The starting design was an antibody Fv directed against a bacterial thioredoxin-like fold domain-containing protein. All structures and binding outcomes described here were computed, and none was measured in an experiment. Residues are numbered sequentially along each chain.

Target: MHITFVKKILANGEPCQKCADVEKQLVKSGNMGRISETLIADERDPDSAGMVLAKELEVQRAPFFVVDHENGEEKVYTVYFKFAKEVLGKESSSVDKGKETLNDNPDLDFI

Starting design: VH: EVQLQQSGPVLVKPGASVKISCKASGYNFLDSAIHWVRQSNGKSLEWIGRISPNLGLTSYKHNFKDKASLTVDKSSSTAYMELHSLTSEDSAVYYCARGSFDYWGQGTTLTVSS VL: QAVVTQESALTTSPGETVTLTCRSSTGAVTTSNYANWVQEKPDHLFTGLIAGTSYRVPGVPARFSGSLIGDKAALTITGAQTEDEAIYFCALYHNDLWVFGGGTKLTVL

In silico complex, binder last:
């Protein structure tokens, strides 16, 4: 299983806040090590790796995750709590449960 | 320190093919495209094409589609441009540049002479 | 197809503000054209100044700024210095392709 994490950098060079928050949750929950590759969708560069991948997959929001399974199935997650439940495996940490409980609004930035 | 190191100058006869290298260091090679640009006789810059190293996707200016072929070797962080069917009109200095044109290689002088 | 046009030459003096422009034959330049500004100094020394219309590349002096002015991309040098004498190129993004302008030779006297 290969997991790609795509996060956005804004036109002013600053990190996307929602992307930074998701990354902090990944680190605090001990799940950052399960990410195989991190790509940057840089709003200053249409050829940045994350922008190219978002365009290929027709993804309009960041952050997002791309999960490639050994059977060749590819699945895109634009909602963190769904990715956490389905891929990271159950709500085993208080951070994951807290995120799921607070999932009442999209926290995605538009690409 | 971001660096793009290009292969040395090349002298060839008309009709030959050449392959120019661009070795990247100081950043994650897969995060940014590599562009190729030429400058003939110190004149304006001409964009040739770019390659996205993570996906291998290329784009070329129309007049270079049959002239240039762009590839990468991810394991060595090196981009390549192969130029085909060279004529004296292809004599120029060729540059690689990183994604937002922020860092440039030192240039590779190509001379096509009979 | 797109033609990108810059002033061929401009002259300024130390301490003055000068603005270089970048026009597209296809219409107004917008943020979707990701205007980039590149400086060429003697012996083919190329460095990027501005990416994505207005983002100053790290290490570039604060006197350089990028913007959109009317239908054009613009590079403004506020308080020009003698070392700013160089050739300045813009590049515009059109339909998955990049097009360079002809370059502006800036003289600082």
């Amino acid at each position: 299983m290969h997991i790609t994490f795509v996060k956005k950098i804004l036109a002013n060079g600053e990190p996307c806040q929602k992307c930074a928050d998701v990354e902090k949750q990944l680190v605090k929950s001990g799940n950052m090590g399960r990410i195989s590759e991190t790509l940057i969708a840089d709003e200053r560069d249409p050829d940045s790796a994350g922008m190219v991948l978002a365009k290929e997959l027709e993804v309009q929001r960041a952050p997002f995750f791309v999960v490639d399974h050994e059977n060749g199935e590819e699945k895109v997650y634009t909602v963190y709590f769904k990715f956490a439940k389905e891929v990271l495996g159950k709500e085993s940490s208080s951070v994951d449960k807290g995120k799921e409980t607070l999932n009442d609004n999209p926290d995605l930035d538009f690409i | 320190e971001v660096q793009l190191q290009q292969s040395g100058p090349v002298l060839v006869k008309p009709g030959a093919s050449v392959k120019i290298s661009c070795k990247a260091s100081g950043y994650n090679f897969l995060d940014s495209a590599i562009h190729w640009v030429r400058q003939s006789n110190g004149k304006s810059l001409e964009w040739i094409g770019r390659i996205s190293p993570n996906l291998g996707l290329t784009s070329y200016k129309h007049n270079f589609k049959d002239k240039a072929s762009l590839t990468v070797d991810k394991s060595s962080s090196t981009a390549y441009m192969e130029l085909h069917s060279l004529t004296s009109e292809d004599s120029a200095v060729y540059y690689c540049a990183r994604g937002s044109f922020d860092y440039w290689g030192q240039g590779t002088t190509l001379t096509v002479s009979s | 197809q797109a033609v990108v046009t810059q002033e061929s030459a401009l002259t300024t003096s130390p301490g003055e503000t000068v603005t270089l422009t970048c026009r597209s034959s296809t219409g107004a330049v917008t943020t979707s054209n990701y205007a980039n500004w590149v400086q060429e100094k003697p012996d083919h020394l190329f460095t990027g100044l501005i990416a994505g219309t207005s983002y100053r590349v790290p290490g570039v002096p604060a006197r350089f700024s990028g913007s959109l002015i009317g239908d054009k991309a613009a590079l403004t040098i506020t308080g020009a210095q003698t070392e700013d004498e160089a050739i300045y190129f813009c590049a515009l993004y059109h339909n998955d392709l990049w097009v360079f302008g002809g370059g502006t030779k800036l003289t600082v006297l």

The Fv sat over the target's Glu43–Asp47 loop and the helix that follows. Heavy-chain Arg50 formed a salt bridge with target Asp47, which also met heavy-chain Ala33, hydrogen-bonded to light-chain Trp98 and lay near the like charge of light-chain Asp96. Light-chain Tyr34, Tyr93 and Trp98 surrounded target Pro46, while light-chain Tyr55 hydrogen-bonded to target Arg44. Along the helix, heavy-chain Asp31 and Asn54 contacted target Ala49, and heavy-chain Leu55 and Leu57 met target Leu53 and Glu56. Each variant was built from, and compared with, the best design so far, the incumbent.

With heavy-chain Leu55→His and light-chain Tyr55→Asp and Tyr93→Trp, the binder likely ranked far below the incumbent. The swaps altered contacts with target Leu53, Arg44 and Pro46 at once. No reliable pose emerged, so the cause remained unclear.

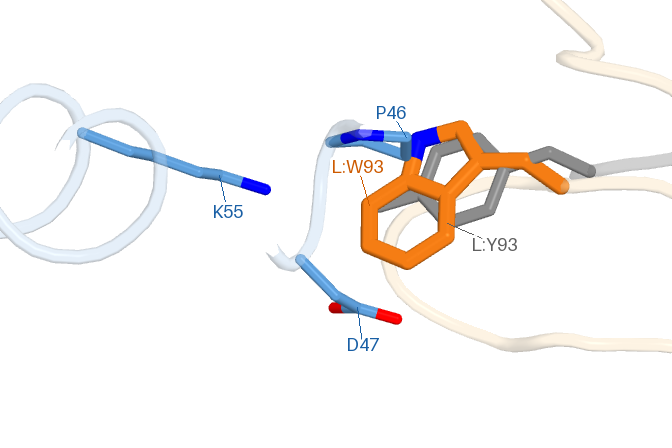
Light-chain Tyr93→Trp near target Pro46, Asp47 and Lys55, with the old side chain gray, the new one orange and target residues blue. Only one of the repeated predictions is pictured each time, with dashes for its possible hydrogen bonds; the text counts only contacts that most of the models share.

Introduced together, heavy-chain Asn54→Met and light-chain Asp96→Ile and Trp98→Arg impaired predicted binding. Met54, in CDR-H2, shifted from target Ala49 to Glu37 and Leu39. In CDR-L3, Ile96 removed a like-charge pairing, and Arg98 formed salt bridges with target Asp45 and Asp47. These seemingly favorable contacts did not explain the decline, although the tryptophan ring may have been hard to replace.

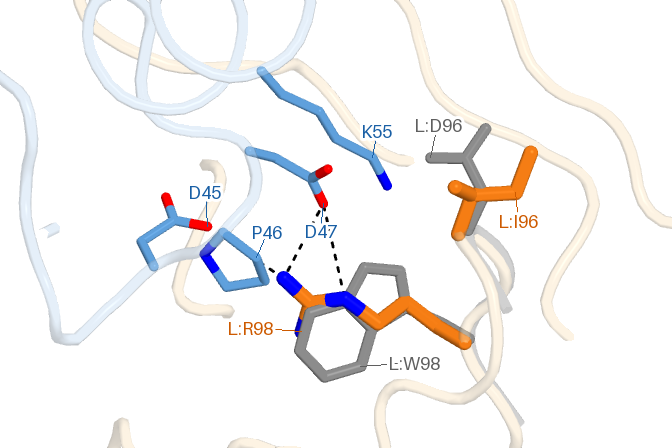
Light-chain Trp98→Arg and Asp96→Ile with target Asp45, Pro46, Asp47 and Lys55.

Heavy-chain Ala33→Leu with light-chain Tyr93→Asp greatly weakened predicted binding. The complex could not be modelled with confidence. Leucine may have crowded target Asp47, while aspartate traded an aromatic contact with target Pro46 for negative charge near an acidic loop.

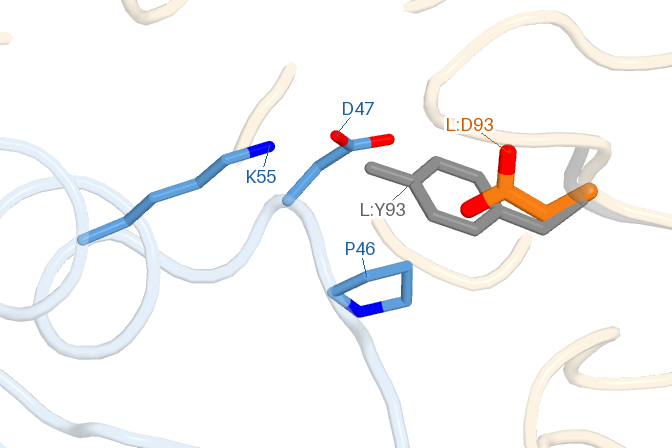
Light-chain Tyr93→Asp, laid onto the earlier design's pose, with target Pro46, Asp47 and Lys55.

The predicted effect of heavy-chain Gly56→Asp and Ser100→Thr with light-chain Tyr93→Trp was to weaken binding. Asp56, like the glycine, made no lasting contact, Thr100 sat more snugly against target Asp45, and Trp93 still met target Pro46. The contacts offered no clear explanation.

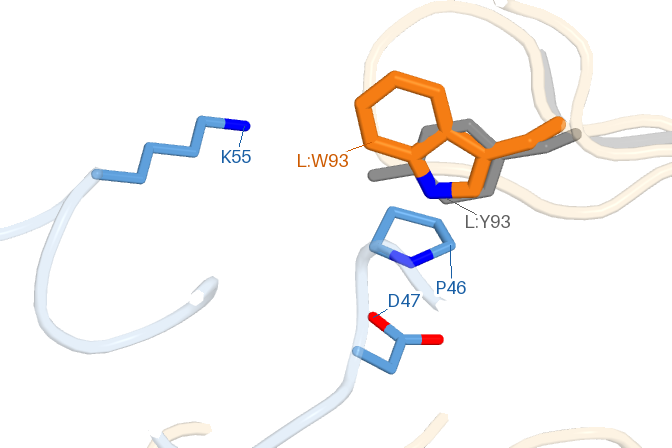
Light-chain Tyr93→Trp beside target Pro46, Asp47 and Lys55.

With heavy-chain Ser52→Tyr and light-chain Tyr93→Arg, the binder likely fell far below the incumbent. Its placement was uncertain. The small serine had only grazed target Asp47 and Val52, and tyrosine may have been too large there. Every variant replacing light-chain Tyr93 had fared worse, though always with other swaps present.

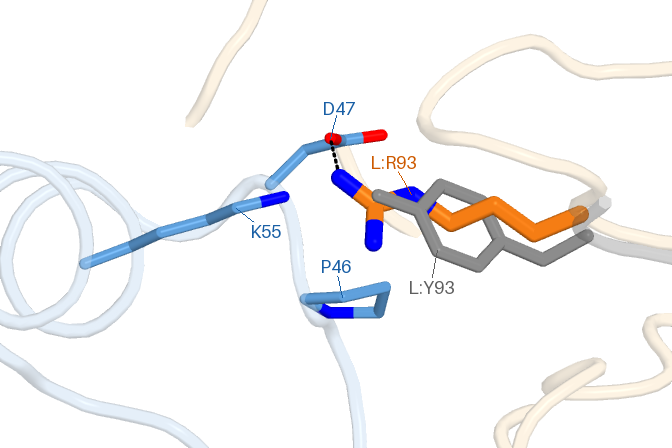
Light-chain Tyr93→Arg near target Pro46, Asp47 and Lys55.

Swapped into the incumbent, heavy-chain Ser52→Ile and Ser100→Thr with light-chain Tyr34→Phe boosted predicted binding. Ile52 nestled against target Asp47, Ala49 and Val52, and Thr100 against target Asp45. Phe34, in CDR-L1, kept target Pro46 but released Arg44. Heavy-chain Leu55 gained target Ala49, while heavy-chain Asp31 lost its backbone hydrogen bond to that residue. Better nonpolar filling at the start of the helix plausibly helped, though no swap was isolated. All three were carried forward.

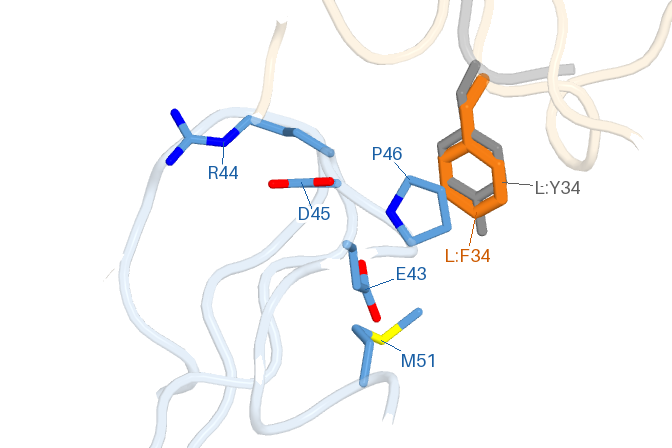
Light-chain Tyr34→Phe with target Arg44, Asp45 and Pro46.

Heavy-chain Arg50→Phe and Asn54→Ser with light-chain Phe34→Tyr weakened modelled binding. Phe50 still touched target Asp47 but could not form the salt bridge, the likeliest source of the loss. Ser54 remained as marginal as the asparagine, and Tyr34 regained target Arg44.

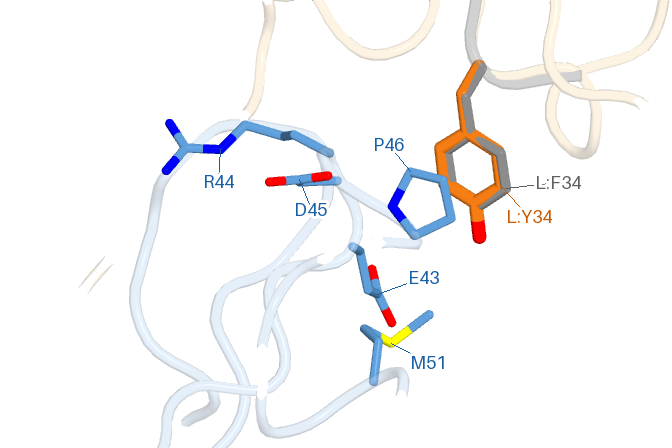
Light-chain Phe34→Tyr beside target Arg44, Asp45 and Pro46.

The predicted effect of heavy-chain Thr100→Tyr with light-chain Phe34→Lys was to leave binding about as it was. Tyr100, in CDR-H3, reached target Arg44 as well as Asp45. Lys34 kept target Pro46 and hydrogen-bonded to the backbone of target Glu43. The added contacts brought no evident advantage, and the incumbent stayed.

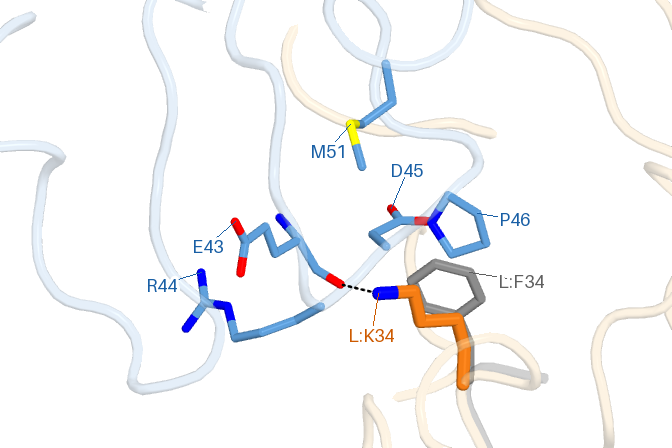
Light-chain Phe34→Lys with target Glu43, Arg44 and Pro46.

With heavy-chain Arg50→Asn and Ile52→Tyr, the binder likely ranked far below the incumbent. Asn50 offered target Asp47 a hydrogen bond in place of the salt bridge. Tyr52 retained only target Val52, and heavy-chain Leu55 lost target Ala49, although the heavy-chain Asp31 backbone bond returned. Charge pairing and close fit both appeared to suffer.

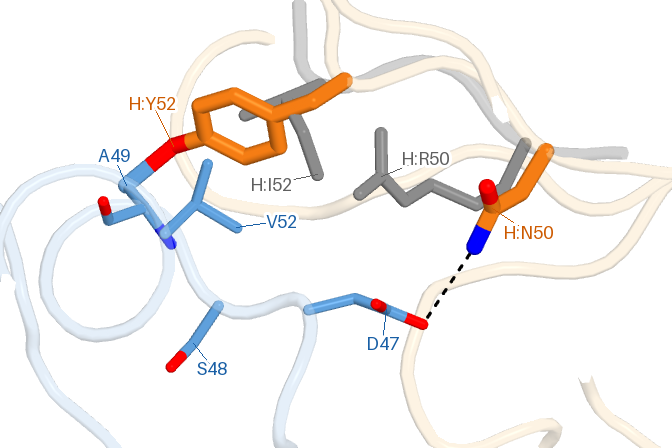
Heavy-chain Ile52→Tyr and Arg50→Asn with target Asp47, Ala49 and Val52.

Light-chain Phe34→Tyr and Asp96→Gly did not appreciably alter predicted binding. Tyr34 again added target Arg44, while Gly96 gave up the salt bridge that the incumbent's aspartate made with target Lys55. Either both changes mattered little or they cancelled, and neither was kept.

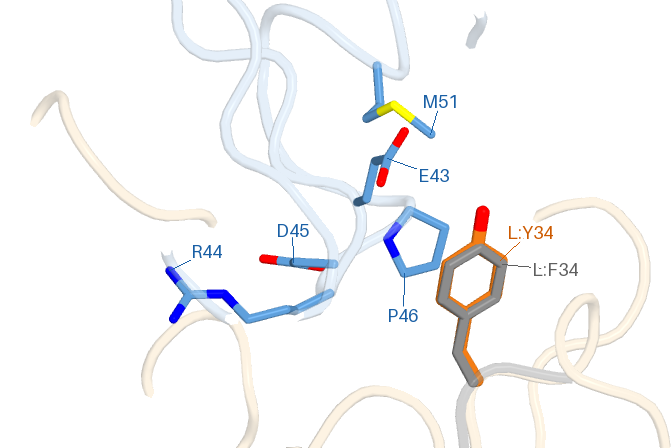
Light-chain Phe34→Tyr near target Arg44, Asp45 and Pro46.

Heavy-chain Arg50→Lys with Gly99→Arg left expected binding essentially unchanged. Lys50 preserved the salt bridge to target Asp47, suggesting that positive charge was the main requirement there. Arg99 paired with target Asp42 but approached the like-charged target Arg44, and light-chain Asp96 lost its bridge to target Lys55. The incumbent was retained.

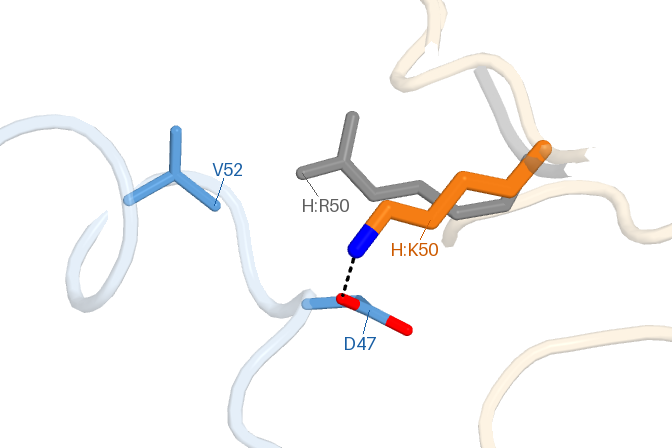
Heavy-chain Arg50→Lys with target Asp47 and Val52.

The modelled effect of heavy-chain Ala33→Val and Leu57→Asn with light-chain Tyr55→Ser was to weaken binding. Val33 pressed closer to target Asp47, and Asn57 hydrogen-bonded to target Glu56. In CDR-L2, the shorter Ser55 lost the contact with target Asn12 and the hydrogen bond to target Arg44, which may have outweighed those gains.

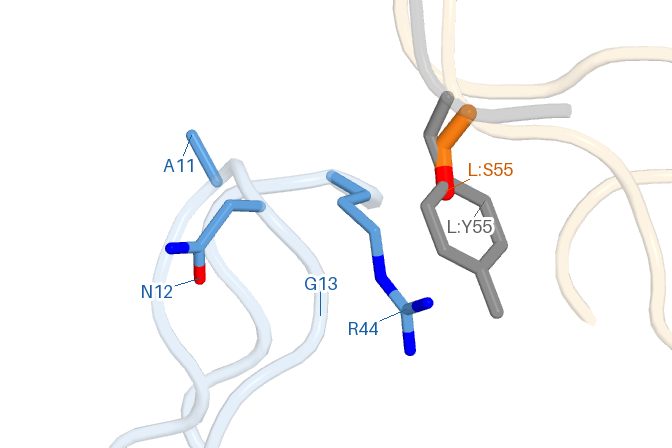
Light-chain Tyr55→Ser with target Asn12, Gly13 and Arg44.

With light-chain Tyr55→Trp and Trp98→Glu, the binder likely ranked below the incumbent. Trp55 still lay against target Asn12 and Arg44 but made no hydrogen bond. Glu98 gave up the contact with target Pro46 and replaced a hydrogen bond to target Asp47 with a neighboring negative charge, probably a poor exchange despite new contacts elsewhere.

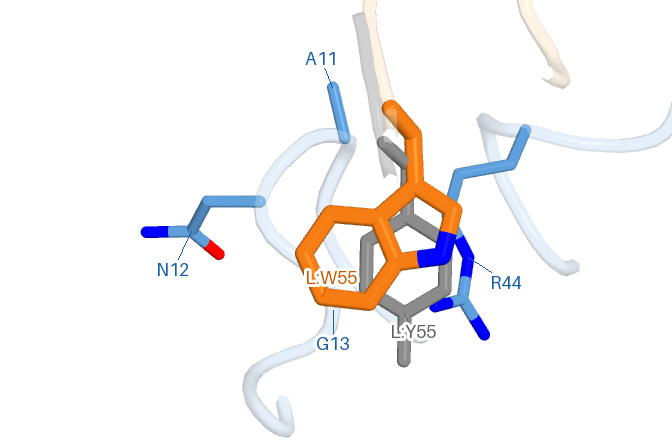
Light-chain Tyr55→Trp with target Asn12, Gly13 and Arg44.

Swapped into the incumbent, heavy-chain Asn54→Gln and light-chain Tyr55→Arg boosted predicted binding. The asparagine had only brushed the target's strand, whereas the longer Gln54 hydrogen-bonded to target Glu37 and the Thr38 backbone. It also rested against target Leu39, as heavy-chain Leu55 now did. Arg55 hydrogen-bonded to the backbone of target Arg44 despite their like charges. The new hold on the strand was a plausible source of the gain, and both swaps were kept.

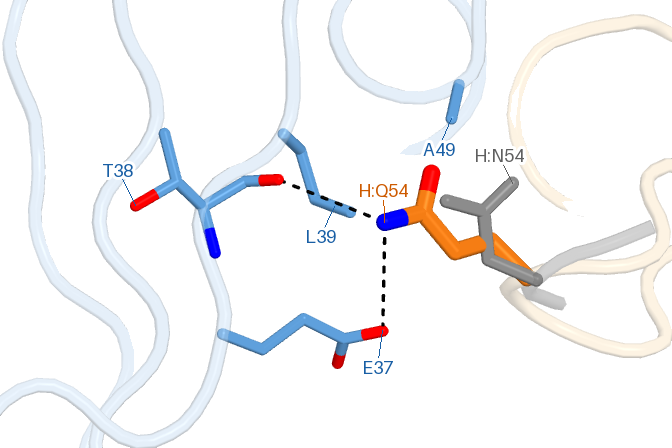
Heavy-chain Asn54→Gln with target Glu37, Thr38, Leu39 and Ala49.

Heavy-chain Ile34→Met, Ile52→Val and Leu55→Ile strengthened predicted binding. Position 34 stayed clear of the target. The smaller heavy-chain Val52 released target Asp47 but kept target Ala49 and Val52, while Ile55 added target Val52 to its contacts with target Leu39, Ala49 and Leu53. New hydrogen bonds joined heavy-chain His35 to target Asp47 and light-chain Asn95 to target Lys55. The branched pair may have fitted this nonpolar patch better, and all three swaps were adopted.

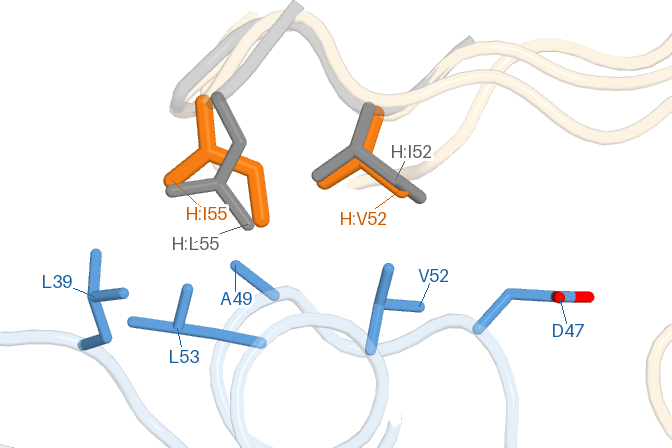
Heavy-chain Leu55→Ile and Ile52→Val with target Leu39, Asp47, Ala49, Val52 and Leu53.

This variant was the best overall, with a confidently modelled interface and predicted binding far better than at the start. It carried heavy-chain Ile34→Met, Ser52→Val, Asn54→Gln, Leu55→Ile and Ser100→Thr, and light-chain Tyr34→Phe and Tyr55→Arg.

Final design: VH: EVQLQQSGPVLVKPGASVKISCKASGYNFLDSAMHWVRQSNGKSLEWIGRIVPQIGLTSYKHNFKDKASLTVDKSSSTAYMELHSLTSEDSAVYYCARGTFDYWGQGTTLTVSS VL: QAVVTQESALTTSPGETVTLTCRSSTGAVTTSNFANWVQEKPDHLFTGLIAGTSRRVPGVPARFSGSLIGDKAALTITGAQTEDEAIYFCALYHNDLWVFGGGTKLTVL

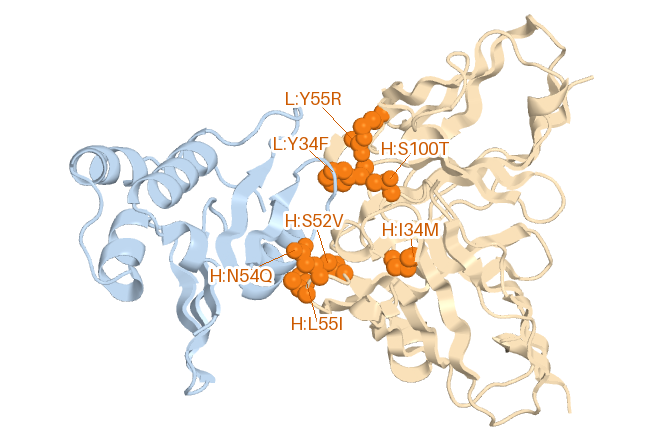
The final complex, with the target pale blue, the binder pale orange and side chains that differ from the start as orange spheres.

Because swaps came in groups, the preferences at individual positions remained inferences. The predictions favored surrounding target Asp47 with a positive side chain at heavy-chain 50 and hydrogen-bond donors at heavy-chain His35 and light-chain Trp98. They favored keeping light-chain Tyr93 against target Pro46, with more latitude at light-chain 34. The nonpolar patch of target Leu39, Ala49, Val52 and Leu53 suited branched aliphatic residues at heavy-chain 52 and 55, with glutamine at heavy-chain 54 reaching the target's strand. Near target Arg44, light-chain 55 fared best as tyrosine or arginine. The changes to avoid, by these predictions, were removing the charge at heavy-chain 50, placing tyrosine at heavy-chain 52, enlarging heavy-chain Ala33 and replacing light-chain Tyr93 or Trp98, particularly with a charged residue.